A helical protein surface that mixes small hydroxyl groups, nonpolar patches and long charged side chains sets a binder a difficult task: it must cover the nonpolar parts without leaving polar groups buried and unpaired. Here that surface belongs to a Gcp-like domain-containing protein from Exiguobacterium, and the binder is a nanobody. All structures and outcomes below come from a structural model, so they are plausible predictions that no experiment has checked.

Target sequence: MKQLMIDTATTRLSVALSEHGQIQAEATVMVSKNHAVTLMPMIEQLMNAVKWTPTELERIVVTTGPGSYTGIRIGVTTAKTLAYTLQLPLVGVSALHLMAAAPNTELPVVALIDARRGNAYIGHYQQNEAVTPDRHASVAAWLEANITGPFVVVGDVEPFRDVLASYDYTEAPAAHSYGRASDLVALGDVTDDVHAFEPEYLRLAEAEAKWLEGQNNG

Starting nanobody sequence: EVQVVESGGGLVQPGGSLRLSCAASGFSFSSYNVIVGWYRQAPGNQHERVAIIAWLGFPYYPDSVKGRFTISRDNAKNTGYLQMNSLKSEDTAVYYCATLRFPDISDEPTYWGQGTQVTVSS

Predicted starting complex, target first:
């Protein structure tokens, strides 16, 4: 299975290609100023590097958020455009799930995206499975309700250090403290938030048929 | 206001070639989410999508035209193209260009041209 993986949920822009669960190519721009003009050329360059044609793709995996509103819309819209054009399945993966996959640990992972005033978007995963659903919540209240043992924390740790101090936690190493598109490699198979795009690739034909019915009536 | 205008249709013998153009105004092709497609309708038939292309060159073709038709686009000119080679009598139809900005939700209108006739006849 040849798949394209896209993450644009932050200022980082990340793309990867995999075949049979093995990463074939990847690129990450750590500070992308304009995802909209960078993403498609990056995908094309990676595919050229591994000598894949567009028709050889079999699935697209994209992060759906939370994160940068503009960044997510560019990535998701690009992924939907490609999946529609190439008639491919499209899988959406939480950006929190992606971040939680980066540390590659057997411990529970808590992914945090700061939402201000002691709140965060919180992911809770172990071995790539959700332990509890993604939530927007007070970090203090969430930890008290959901944490019973050791865990790894990833993402926006700094705003929450005082709250975390009474818990048995480890910060992910710097190299594994953020998600890359290559960390999506297995998540397309295990995410509960899967929406195959297969029924939707007929939508343009249906819209066209409706439009032409209007033309014929005039 | 958006306008889409096809050109390049005409009468051609079997085995011949035509190149269709699709000029858009009031609508920019420079966005990453713009799809350009070519559709055709013969008398008594439903529409058939014969080519579609994403922003920079991810084309798709049905088996009926694969290897004979080539879609392309020039984003700077807001123009799409359909190169049709090895034409057959069954390719006779009205050809429509469609452009679409692909939103998060499929409520963006598709912009259609009025069509250009292609006739393949000996």

Numbering runs sequentially along each chain and follows no antibody scheme. Substitutions are always in the binder, and each mutant is compared with the parent, the best design up to that point. The starting nanobody has no reliable placement on the target, so its residues have no assignable contacts.

The first mutant, Y32E/I52V, puts an acid in place of a CDR1 aromatic ring and shortens a CDR2 side chain. It underperforms in silico. Its position is as uncertain as the parent's, so contacts offer no explanation.

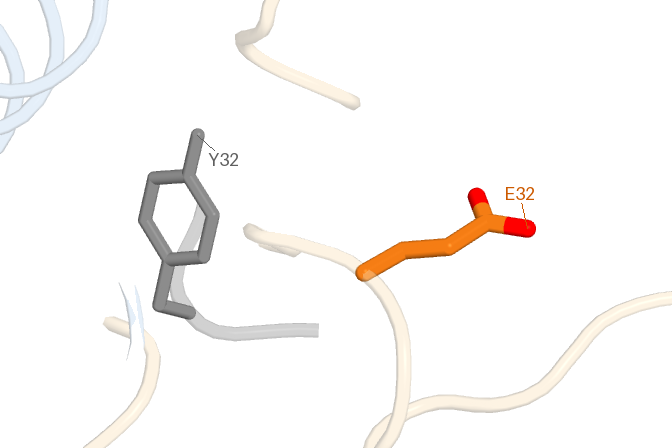
Y32E, with the parent overlaid on the mutant's pose, has the old side chain in gray and the new in orange; target residues, blue in close-ups, are too distant to appear here. Only one of the repeated predictions is pictured each time, with dashes for its possible hydrogen bonds; a bond that most other predictions lack is treated as absent in the text.

F102Y adds a hydroxyl to a CDR3 ring. Predicted binding is essentially unchanged, and the parent stays. The added polar group seems tolerated, but the nanobody still has no settled orientation.

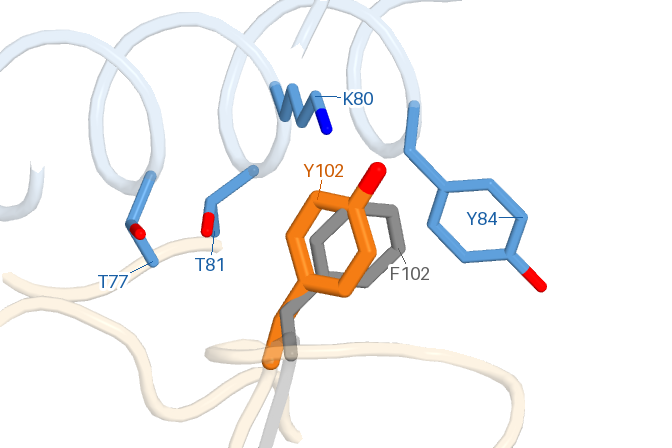
F102Y is shown with target T77, K80, T81 and Y84.

Y32I/D104L places aliphatic side chains at a CDR1 tyrosine and a CDR3 aspartate. The pair is predicted to weaken binding. No dependable interface emerges, and the two effects cannot be separated.

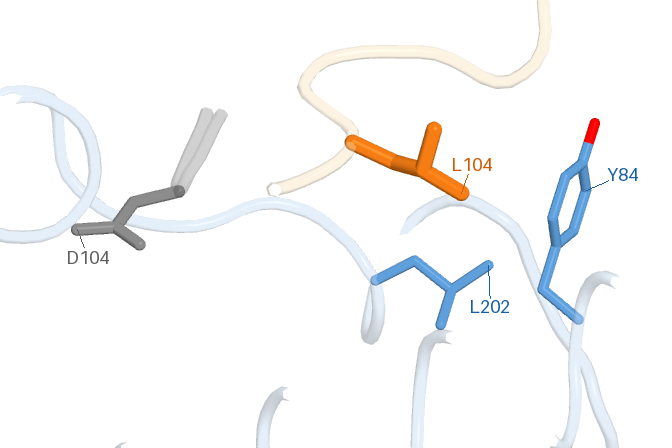
D104L appears with target Y84 and L202, the parent overlaid on the mutant's pose.

F58I trades a CDR2 ring for a smaller, branched hydrocarbon. This mutant falls behind the parent in silico. The size or flatness of phenylalanine may matter, although there is no trustworthy geometry to show how.

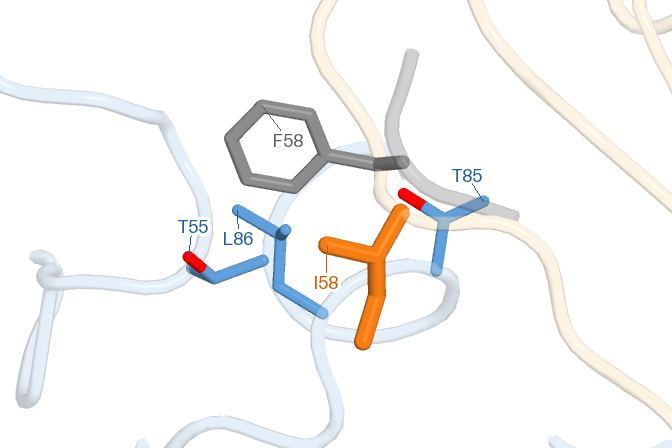
F58I is drawn with target T55, T85 and L86, the parent superposed on the mutant's pose.

Y32S/W55P/Y60N removes aromatic rings from both CDR1 and CDR2. Binding is predicted to weaken, and the placement remains unresolved. Proline could restrict the CDR2 backbone unfavorably, but no single substitution can be blamed.

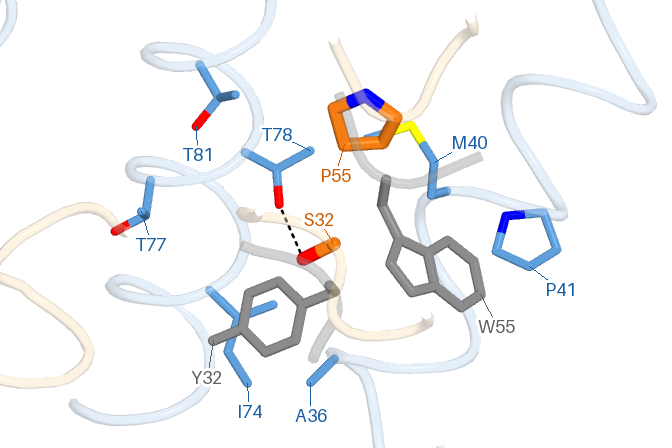
Y32S and W55P are shown among target residues including M40, I74, T77, T78 and T81.

I53H introduces a polar ring at an aliphatic CDR2 position. It underperforms in silico, with no defined interface to suggest why.

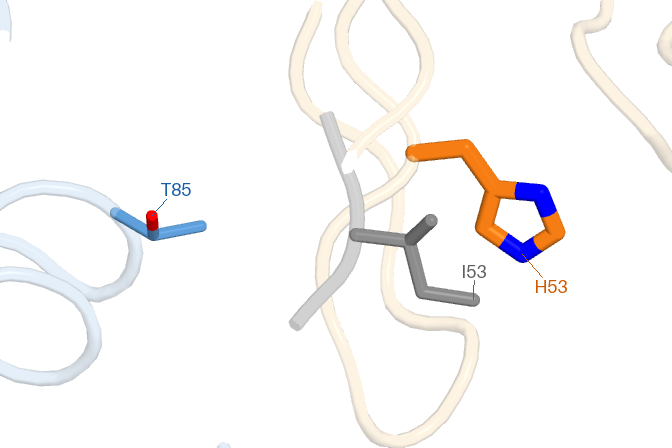
I53H is shown beside target T85.

With L56Y/F102E, CDR2 gains an aromatic ring while CDR3 exchanges one for a carboxylate. The prediction is weaker binding. The model still cannot place the nanobody; since tyrosine is tolerated at binder position 102, losing the ring there is one possible cause.

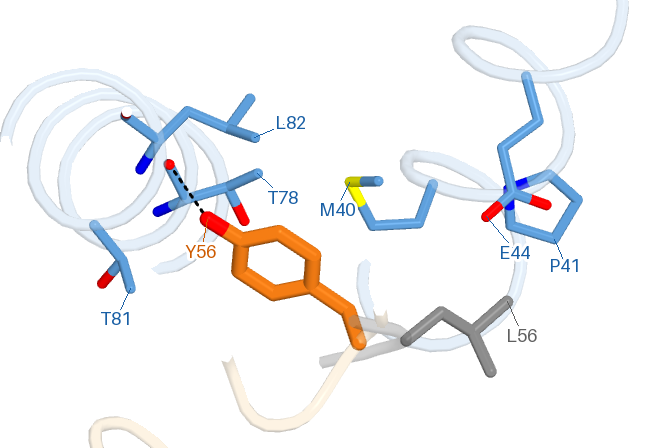
L56Y appears with target residues including M40, E44, T78 and L82.

W55L/F102L replaces a ring in each of CDR2 and CDR3 with leucine. The mutant underperforms the parent in silico and has no stable placement. Hydrophobicity alone may be a poor replacement for a broad aromatic face at one or both positions.

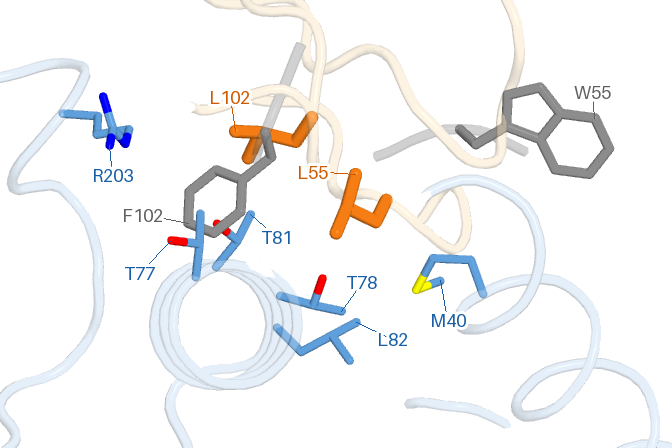
W55L and F102L are drawn with target residues including M40, T81 and R203, the parent overlaid on the mutant's pose.

I35H/F58R makes a nonpolar CDR1 position polar and a CDR2 position charged. These substitutions are predicted to weaken binding. Contacts remain undefined, though the result agrees with F58I in suggesting that the ring is useful.

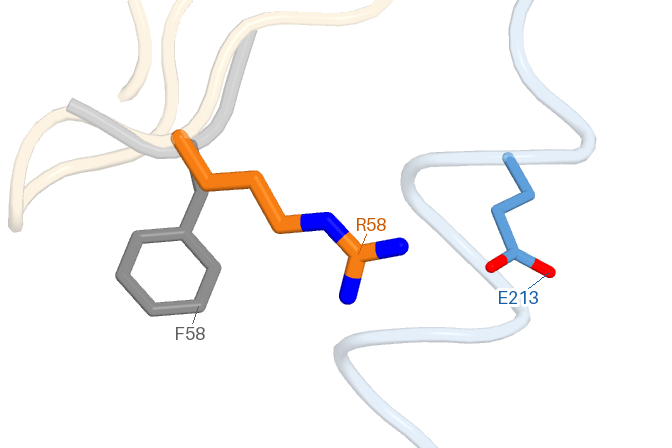
F58R is shown with target E213, the parent superposed on the mutant's pose.

Y60N/I105Q brings amide side chains into CDR2 and CDR3. The modelled interface improves, and this mutant becomes the parent. The nanobody now has a credible placement, in which its N60 hydrogen bonds to the backbone of target T85 and its Q105 grazes target R73. A short amide suits an exposed backbone group and may help fix the orientation. However, Y60N is also part of the unsuccessful Y32S/W55P/Y60N, and neither substitution is tested alone.

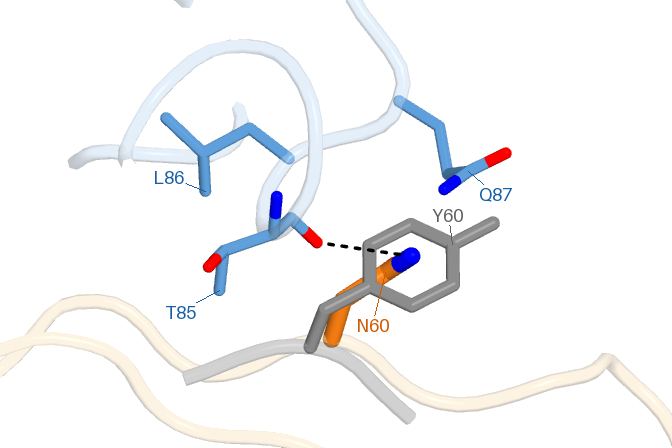
Y60N is shown with target T85, L86 and Q87.

F102W/D104T alters CDR3, where the parent's F102 rests against target K80, T81, Y84 and L204, and its D104 forms a salt bridge with target R73. The modelled interface deteriorates. The placement becomes uncertain again, perhaps because the larger indole crowds its neighbors, because threonine cannot replace the charge pair, or both.

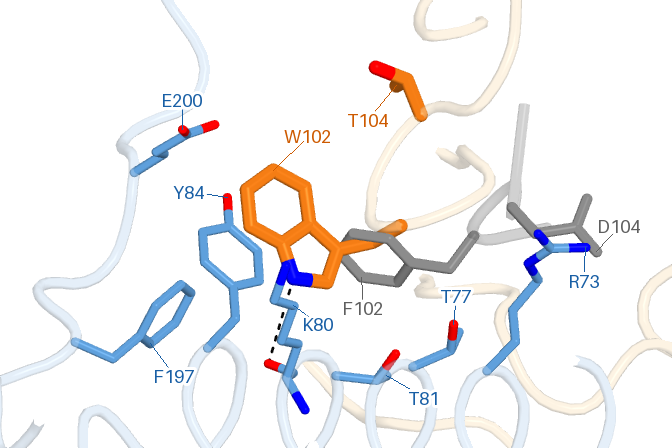
F102W and D104T appear with target residues including R73, K80, T81 and Y84.

N33L/G57Y/F58L changes both light and extensive contacts. Binder N33 brushes target T77 and T81, and binder G57 just reaches target P54. Binder F58 lies in a nonpolar patch formed by target M40, I43, M47, P54, L82 and L86. Binding is predicted to weaken greatly, and no reliable pose survives. Leucine may cover the patch less well, while tyrosine could disrupt a turn that needs glycine's flexibility; the lost amide may also contribute.

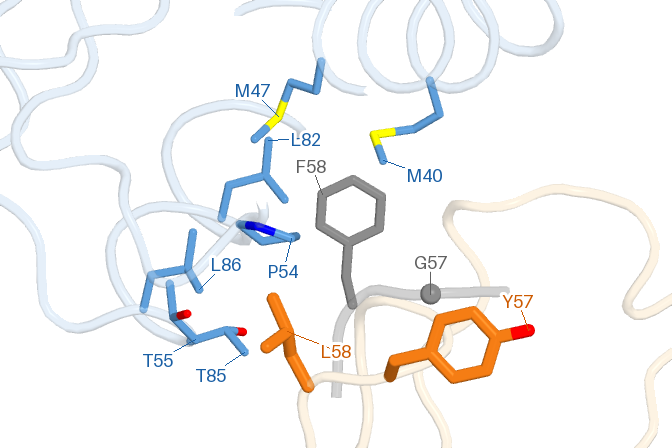
F58L and G57Y are drawn with target residues including M40, M47, P54, L82 and L86.

N33Q/A54T/P59M lengthens the amide near target T77 and T81, enlarges an alanine lying against target T85, and replaces a proline that skims target L86. The mutant underperforms badly in silico. It cannot be placed with confidence, possibly because of crowding at target T85 or a change in loop shape without the proline.

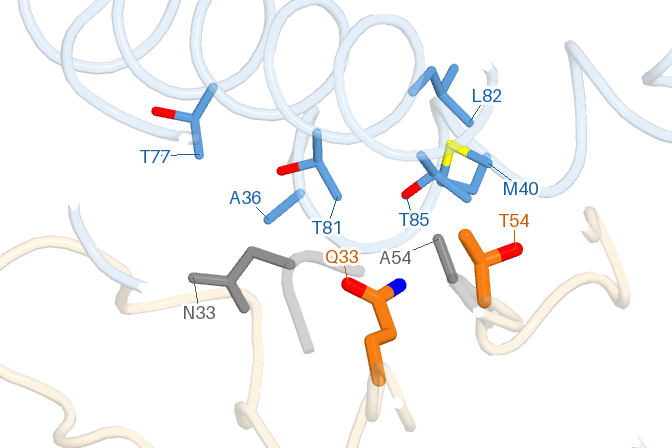
A54T and N33Q are shown with target residues including T77, T81, L82 and T85.

Y32S/I35A shrinks two CDR1 side chains. In the parent, the tyrosine covers target A36, I74, T77 and T78, and the isoleucine meets target T81 and Y84. The pair is predicted to strengthen binding and is carried forward. Binder S32 sits against target T78 and hydrogen bonds to it, while binder A35 only lightly contacts target T81 and T85. Smaller side chains may fit this threonine-rich helix more easily, with serine supplying a hydroxyl partner. The gain comes despite losing the salt bridge from binder R49 to target E208, along with the contacts of binder H47 with target L212 and binder F58 with target M47.

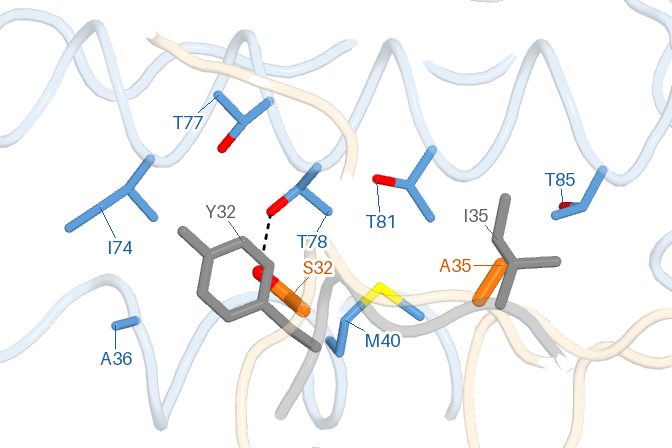
Y32S and I35A appear with target residues including I74, T77, T78, T81 and T85.

P103I replaces a CDR3 proline that makes only glancing contact with target T77 and K80. It outperforms the parent in silico and is kept. The backbone of binder I103 now hydrogen bonds to target K80. Because that contact uses the main chain, the benefit may come more from releasing proline's constraint on the loop than from the isoleucine side chain.

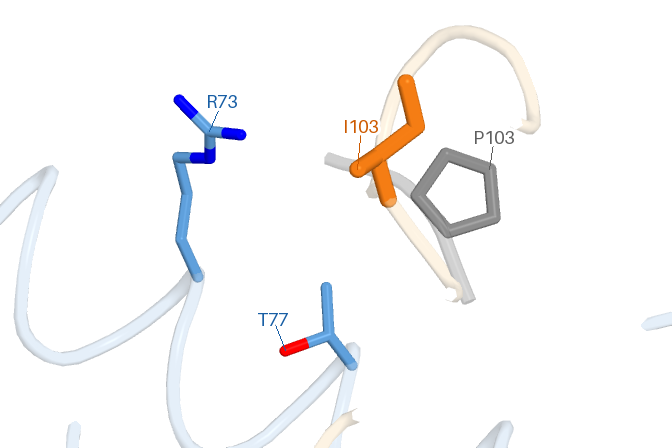
P103I is shown with target R73 and T77.

S32R puts a long, charged side chain in place of the serine hydrogen bonded to target T78. The modelled interface deteriorates sharply. Arginine loses that bond and merely brushes target A36 and V37. It is probably too long to use the serine's partner, and these nonpolar neighbors offer its charge no compensation.

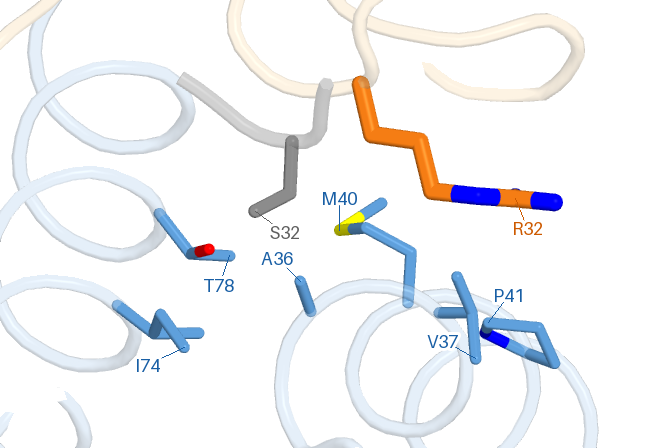
S32R is drawn with target residues including A36, V37, M40 and T78.

A54F adds a phenyl ring to the CDR2 alanine that abuts target T85. Predicted binding is far weaker, and the nanobody loses its defined position. The likely cause is a gap that accommodates a methyl group and little more, which also fits the poor result of the mutant containing A54T.

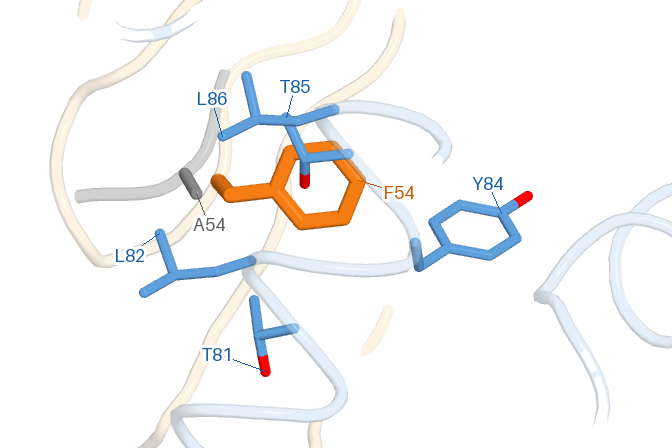
A54F, with the mutant laid onto the parent's pose, appears with target T81, L82, Y84, T85 and L86.

L100V/D107N/P109D shortens a CDR3 leucine that contacts target Y84 and changes two residues with no persistent target contact. The mutant outperforms the parent by a wide margin in silico and replaces it. Binder V100 still meets target Y84, binder N107 grazes target K80, and binder D109 has no steady partner. The nanobody also shifts: its A35 now lies against target Y84, and its framework Y39 hydrogen bonds to target Y84 and E208. A shorter side chain or a reshaped CDR3 may permit this seating, but the individual contributions are unknown.

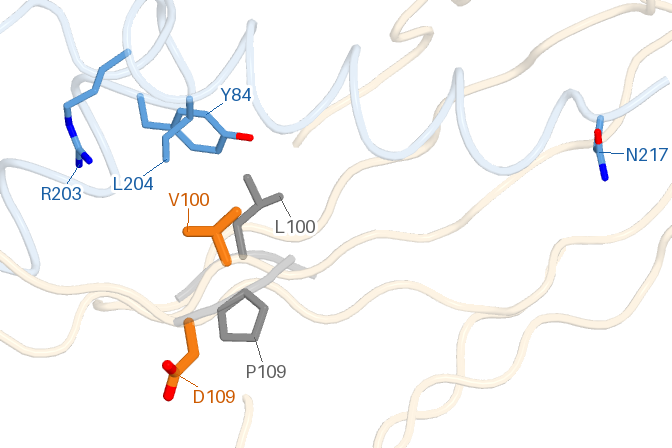
L100V and P109D are shown with target Y84, R203, L204 and N217.

The best design overall carries Y32S/I35A/Y60N/L100V/P103I/I105Q/D107N/P109D. It far outperforms the starting nanobody in silico, and its interface is modelled with confidence.

Its sequence is: EVQVVESGGGLVQPGGSLRLSCAASGFSFSSSNVAVGWYRQAPGNQHERVAIIAWLGFPNYPDSVKGRFTISRDNAKNTGYLQMNSLKSEDTAVYYCATVRFIDQSNEDTYWGQGTQVTVSS

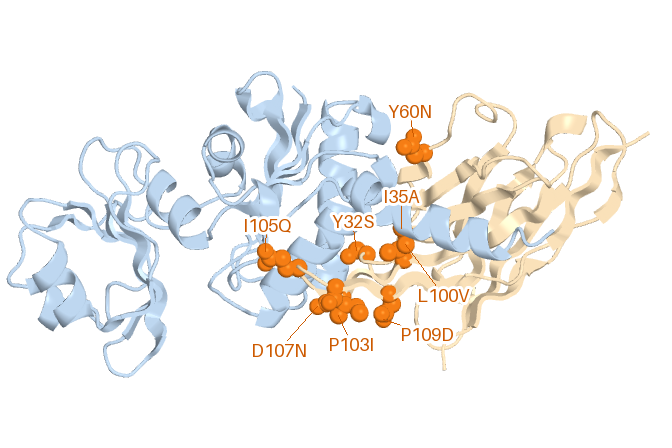
The whole final complex shows the target in pale blue and the binder in pale orange, with side chains that differ from the start as orange spheres.

The predictions favor a binder that presents small side chains to the target helix carrying T77, T78, T81 and T85. Serine at binder position 32 pairs with target T78, alanine at 54 fits against target T85, and asparagine at 60 reaches that threonine's backbone. Aliphatic binder residues A35, I52 and V100 gather around target Y84. Main-chain groups take part too: binder N33 bonds to target T81, and in the best design the backbone bonds to target K80 come from binder D104 and Q105.

Aromatic side chains are favored on either side of that helix. Binder F58 covers the patch around target M40, I43, P54 and L82, while binder W55 contacts target M40 and hydrogen bonds to target E44. Binder F102 spans target T77, K80, T81, Y84 and L204. The framework extends the interface through binder Y39, H47, Y96 and W112, which meet the target helix from E208 to Q215. Binder E108 forms a salt bridge with target R203, although it also lies near the like charge of target E200. Neither that glutamate nor the framework contacts have been tested by substitution.

The clearest predicted liabilities are arginine at binder position 32 and bulk at 54. Replacing the ring at 58 is also disfavored, and the same may hold at 55 and 102, where the evidence for ring loss comes only from combined substitutions. Overall, the model prefers small residues where the helix comes close, aromatic rings on its flanks, and a CDR3 backbone able to hydrogen bond to target K80.